Shaping a nanobody against a MaoC-like domain-containing protein

A binder at this site must cover hydrophobic side chains while accommodating the charged groups and exposed backbone among them, on a surface made of both helices and loops. The target is a MaoC-like domain-containing protein from Actinomycetota, and the binder is a nanobody. Every structure and outcome here is computed from a modelled interface, not measured.

Target sequence: MTAQVAYADVEPGTELPSRSFPVDRARLVRYAGASGDFNPIHWNERFAKDVGLPDVIAHGMFTMAEAARVVTDWTGDPGALVEYGVRFTKPVVVPDDEEGAVIEVAAKVAKKLDDEERTVQIDLTVTSAGTKVLGMSRAVVRLA

Starting nanobody: EVQLVESGGGLVQAGGSLRLSCVASGITIGDDFTAWYRQPPGNERDWVATIFDSKIKYADSVKGRFTVSRDNAKNTLYLQMNSLEPEDTATYYCWDVSYDIWGQGTLVTVSS

This is the structural model for those sequences.
Amino acid sequence: MTAQVAYADVEPGTELPSRSFPVDRARLVRYAGASGDFNPIHWNERFAKDVGLPDVIAHGMFTMAEAARVVTDWTGDPGALVEYGVRFTKPVVVPDDEEGAVIEVAAKVAKKLDDEERTVQIDLTVTSAGTKVLGMSRAVVRLA
Amino acid sequence: EVQLVESGGGLVQAGGSLRLSCVASGITIGDDFTAWYRQPPGNERDWVATIFDSKIKYADSVKGRFTVSRDNAKNTLYLQMNSLEPEDTATYYCWDVSYDIWGQGTLVTVSS
């Protein structure tokens, strides 16, 4: 796979295409099965509320993985992603209705790191329902 | 590596007090979800208290006796346990909801 984006074609401030990732309870059930993470806060509404959450929430790792897609779709090559880190700040709350929740992701090139390795830092802004759900969200990618 | 470490457990007489600590490393305990659970001998793990978005919620069985607090500079969650009863005997665990990780636990024994 060849990266879609050339290192020479980006500069600090270059914006990536924004993405919206819908999430419903069914997707969380599928993710629980795939990941092996069956914590009831992700599928049992009564339990989630009993422990003090507003409702069922998405897995932190699910949210992190969905947000990374804004970068990997941009490069066209998941292998271009060299580093990726986030801080979990607030959960994505997923109500049991037709709409569910949406993870909104904006991203931009923050700086060019290494001309020889052709790496750039991408800063991500990740929100759901107007609330930041991941903080300090950064990726390092190797471009063409 | 991401780790939570509980301490402060021990043997205490009924009516006494203990303060438990949960120190995080590899992650930052922030304003998001952290909780205390306890596992009485031979029983399942029970929820004790949660701190979420600066709000604290307690299980009915500990309300008024236990207090959660947090020291962000030390990356530490505390559980102040007052008016302890023999039924509070358990291994106490802290839990980070966002990372879904548990500490190793600290044993509290309350004698009559």

Residues are numbered sequentially along each chain, not by an antibody scheme. Each variant is made from, and compared with, the best design so far. All mutations are in the binder.

1. What happens with D to Y at position 32, S to N at position 98 and Y to W at position 99? In CDR1, D32 grazes target F88 and T89; in CDR3, S98 and Y99 rest against target F88. Result: The variant ranks better, and all three mutations are kept. Y32 lies along target F88, T89, K90 and P91, N98 still meets F88, and W99 reaches target M61 and M64 as well as F88. The larger rings probably bury more hydrophobic surface, though no single mutation can take the credit.

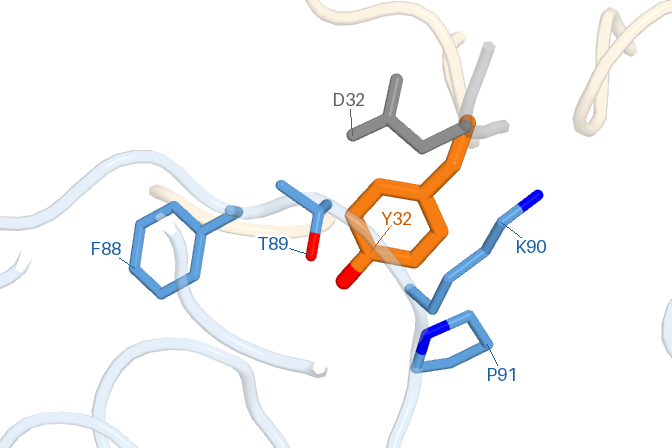
D to Y at position 32, with the old side chain gray, the new one orange, and target F88, T89, K90 and P91 blue. These views use one predicted model apiece and draw its polar contacts as dashes; the text follows the consensus of the predictions, so the two can differ.

2. How does N to G at position 98 fare? N98 sits against target F88. Result: The mutation is computed to be favorable and is carried forward. G98 only brushes target G60, M61 and F88, so the benefit may come from relieving crowding or letting CDR3 bend more freely.

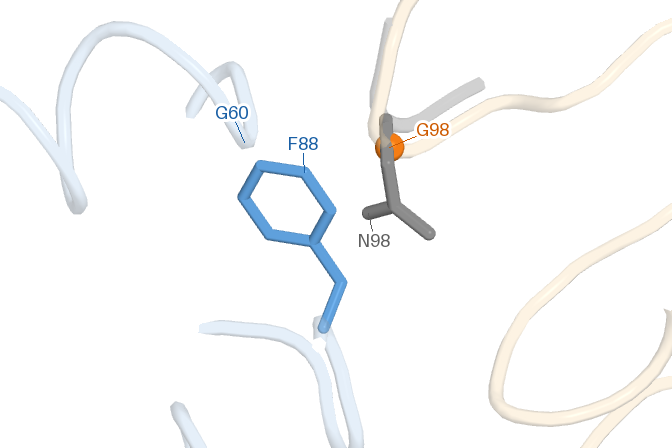
N to G at position 98, beside target G60 and F88.

3. What about G to F at position 98? G98 lies lightly against target G60, M61 and F88. Result: This variant is predicted to bind worse, so glycine stays. F98 contacts target F88 through P91, and binder W47 gains target F47. However, binder D31 loses its salt bridge to target R87, and binder W99 loses target M64. The ring seems to make its contacts at the expense of others.

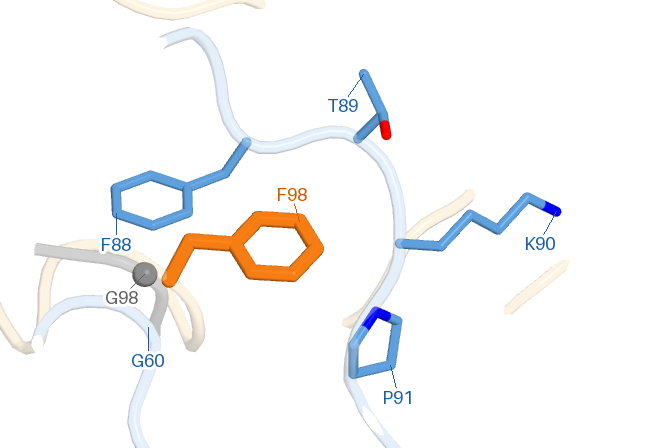
G to F at position 98, with target G60 and F88 through P91.

4. What follows from F to Q at position 33 with T to N at position 50? F33 in CDR1 leans on target L53, and T50 in CDR2 hydrogen-bonds to the backbone of target V51. Result: The pair ranks far worse and is dropped. The binder cannot be placed reliably, so there are no new contacts to interpret. Losing a hydrophobic side chain or disturbing the hydrogen bond could each be responsible.

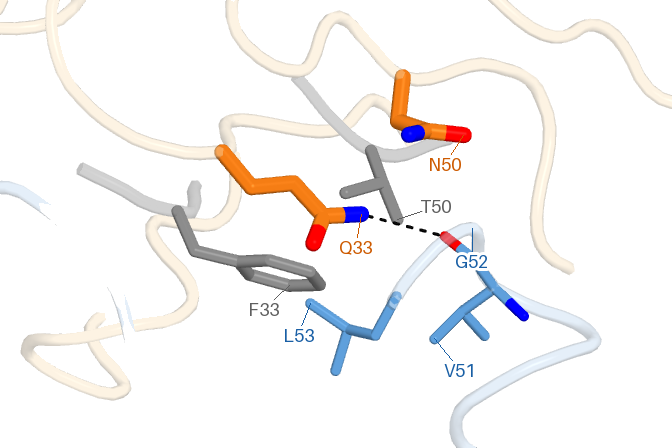
F to Q at position 33 and T to N at position 50, near target V51, G52 and L53.

5. How does G to R at position 98 compare? G98 skims target G60, M61 and F88. Result: The change is computed to be unfavorable and is discarded. R98 presses against target F88, while binder W99 again loses target M64. Two chemically different side chains bring the same loss, which suggests that bulk is the problem.

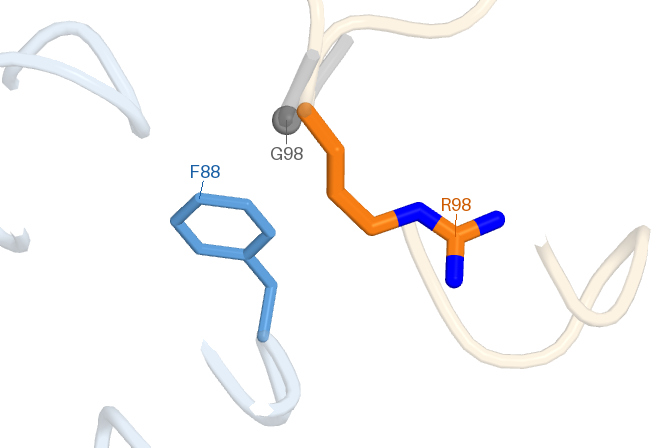
G to R at position 98, beside target F88.

6. What does W to L at position 99 do? W99 now nestles against target M61, M64, V86 and F88. Result: The variant ranks worse, and tryptophan remains. L99 makes no lasting target contact, although binder T50 gains packing with target V51. Leucine is hydrophobic but probably too short to span this patch.

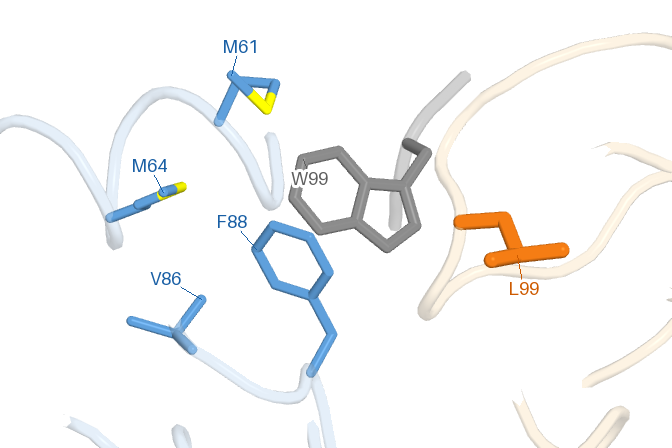
W to L at position 99, with target M61, M64, V86 and F88.

7. What is the effect of V to G at position 97? This CDR3 valine touches target I41. Result: The variant is predicted to bind better and becomes the best design so far. G97 has no consistent target contact, but binder F33 now reaches target I41, and the binder's framework W47 meets target F47. Removing the branched side chain may let the surfaces settle together.

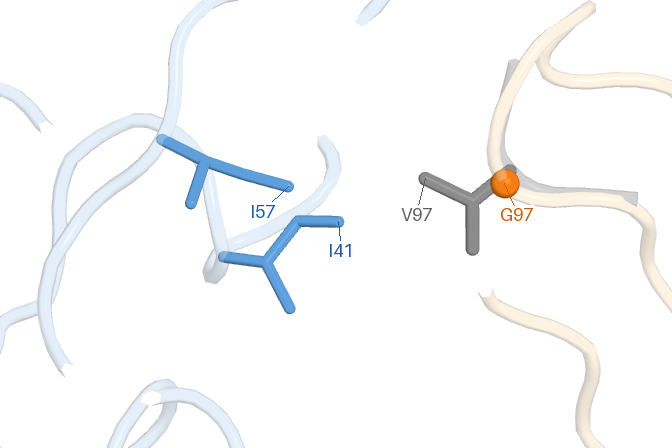
V to G at position 97, near target I41 and I57.

8. What comes of F to L at position 33? F33 contacts target I41 and L53. Result: Leucine ranks better and is retained. It keeps target L53 but gives up I41, so the contacts do not explain the gain. A smaller hydrophobic side chain may simply fit more easily.

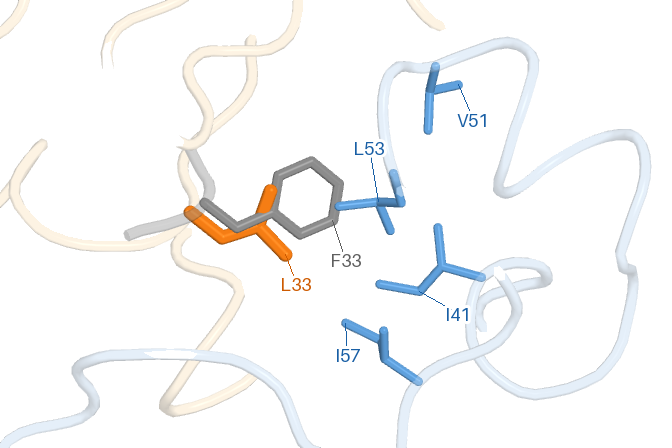
F to L at position 33, among target I41, V51, L53 and I57.

9. How does R sit in CDR1, with Y to R at position 32? Y32 covers the target loop from F88 to P91. Result: The variant is predicted to bind far worse and is set aside. R32 only grazes target F88 and T89. Lost ring packing is a likely cause, and a positive charge near target K90 may add to the cost.

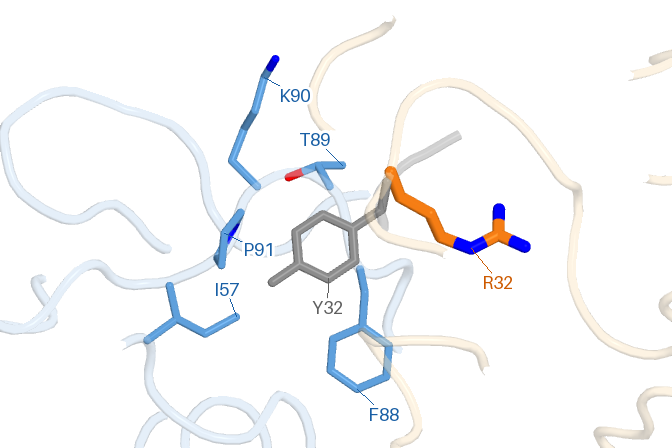
Y to R at position 32, with target I57 and F88 through P91.

10. What about Y to S at position 32? Y32 spans target F88 through P91. Result: Serine ranks worse and is not kept. S32 has only a faint contact with target T89; binder K57 gains target G52, but binder W99 loses target V86. A hydroxyl without the ring appears unable to cover the loop.

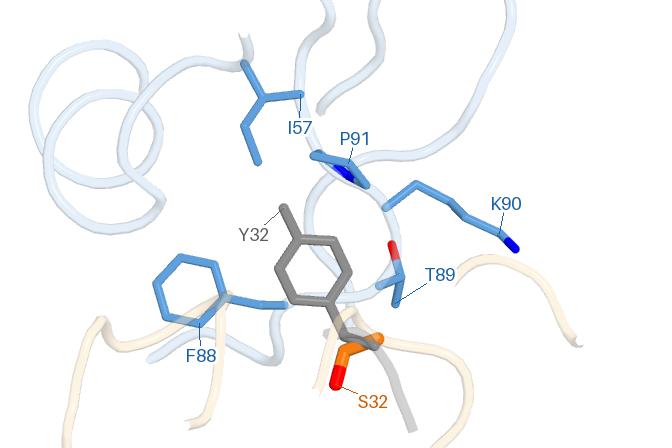
Y to S at position 32, with target I57 and F88 through P91.

11. What happens with F to L at position 52, W to L at position 95 and D to L at position 100? F52 in CDR2 rests on target L53, P54 and P91. In CDR3, W95 meets target I41, while D100 hydrogen-bonds to target H42 and lies against the similarly negative target D37. Result: The combination is computed to be strongly unfavorable and is dropped. L52 keeps only target L53, L95 just brushes target N39, and L100 touches target D37. Binder L33 loses target L53, while binder K57 gains target G52. Reduced aromatic packing is a plausible cause, but the three effects cannot be separated.

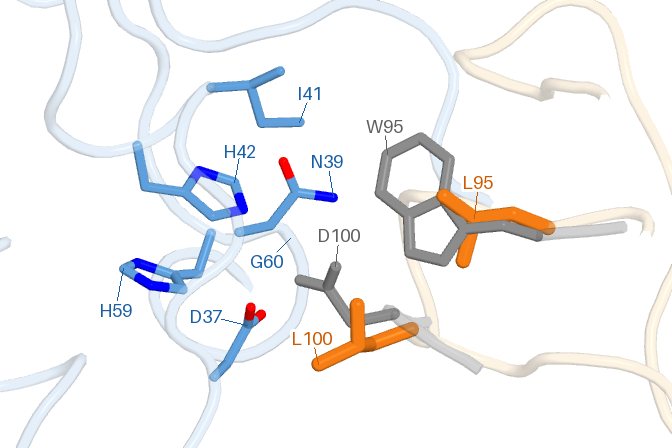
D to L at position 100 and W to L at position 95, with target D37, N39, I41 and H42.

12. How do Y to F at position 32, F to Y at position 52 and G to H at position 98 fare together? Y32 covers target F88 through P91, F52 contacts target L53, P54 and P91, and G98 skims target G60, M61 and F88. Result: The variant ranks far worse, and none is adopted. F32 holds only target T89 and K90, while Y52 preserves its position's contacts. H98 meets target F88 and P91 and hydrogen-bonds to the T89 backbone, but binder W99 loses target M64 and V86. Crowding at position 98 would fit the earlier variants, although either hydroxyl change could contribute.

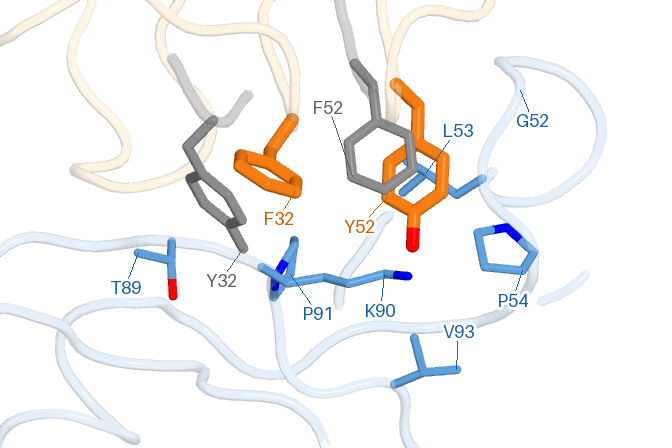
F to Y at position 52 and Y to F at position 32, with target L53, P54, T89, K90 and P91.

13. What does Y to H at position 32 change? Y32 lies along target F88 through P91. Result: The histidine variant is predicted to bind worse, so tyrosine stays. H32 touches target F88 and T89 and hydrogen-bonds to the F88 backbone, but misses K90 and P91. Binder W99 also loses target V86. The new bond apparently cannot repay the lost packing.

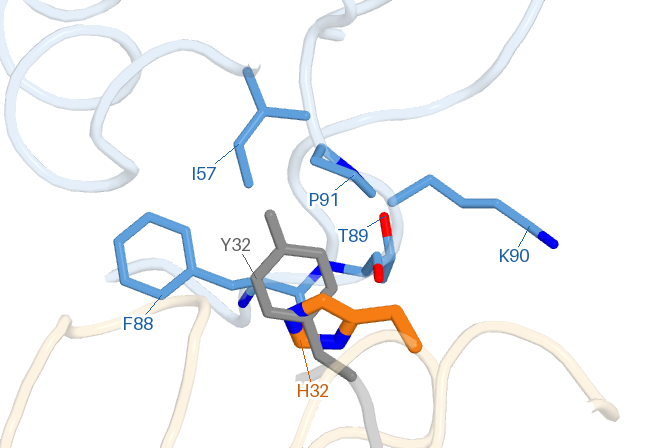
Y to H at position 32, with target I57 and F88 through P91.

14. What follows from D to E at position 31 with D to N at position 100? D31 in CDR1 forms a salt bridge with target R87; D100 lies against target D37 and hydrogen-bonds to target H42. Result: The pair is computed to be favorable, and both are kept. E31 preserves the salt bridge, and N100 hydrogen-bonds to target D37 instead of H42. Binder K57 shifts its packing from target D50 to V51 and G52. Replacing charge repulsion with a hydrogen bond plausibly helps, but neither mutation is tested alone.

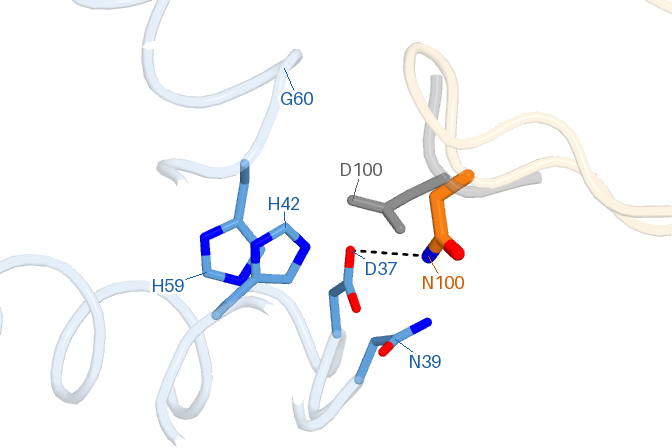
D to N at position 100, near target D37, N39 and H42.

15. What is the effect of D to E at position 53? D53 in CDR2 forms a salt bridge with target K90. Result: The ranking is essentially unchanged, and aspartate stays. E53 makes the same bridge, suggesting that the flexible lysine accommodates either length.

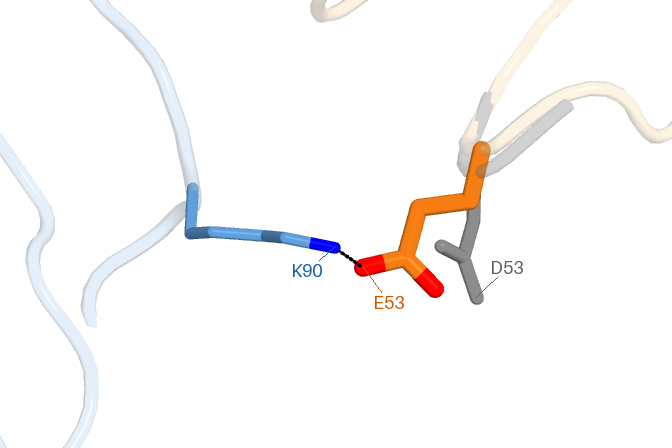
D to E at position 53, beside target K90.

The best design overall is variant 14, which is predicted to bind far better than the start and has a confidently modelled interface. Its new residues are E31, Y32, L33, G97, G98, W99 and N100.

Final nanobody: EVQLVESGGGLVQAGGSLRLSCVASGITIGEYLTAWYRQPPGNERDWVATIFDSKIKYADSVKGRFTVSRDNAKNTLYLQMNSLEPEDTATYYCWDGGWNIWGQGTLVTVSS

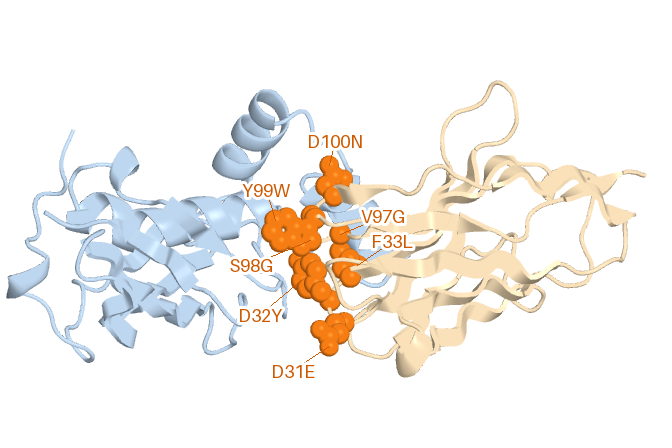
The final complex, with the target pale blue, the binder pale orange and the side chains that differ from the start as orange spheres.

Against this target, the predictions favor broad aromatic side chains at two binder positions: tyrosine at 32 along the target's F88 to P91 loop, and tryptophan at 99 against target M61, M64, V86 and F88. Binder W47, F52 and W95 add hydrophobic packing, though their individual contributions are untested. Elsewhere smaller residues are favored, with leucine at 33 and glycine at 97 and 98.

The favored design also has acidic residues at 31 and 53 facing target R87 and K90, and a neutral hydrogen-bond donor at 100 facing target D37. Binder Y37 hydrogen-bonds to target N39, and binder T50 and K57 to the target backbone. The predictions argue against bulk at 98, against shrinking or removing the rings at 32 and 99, and against pairing glutamine at 33 with asparagine at 50.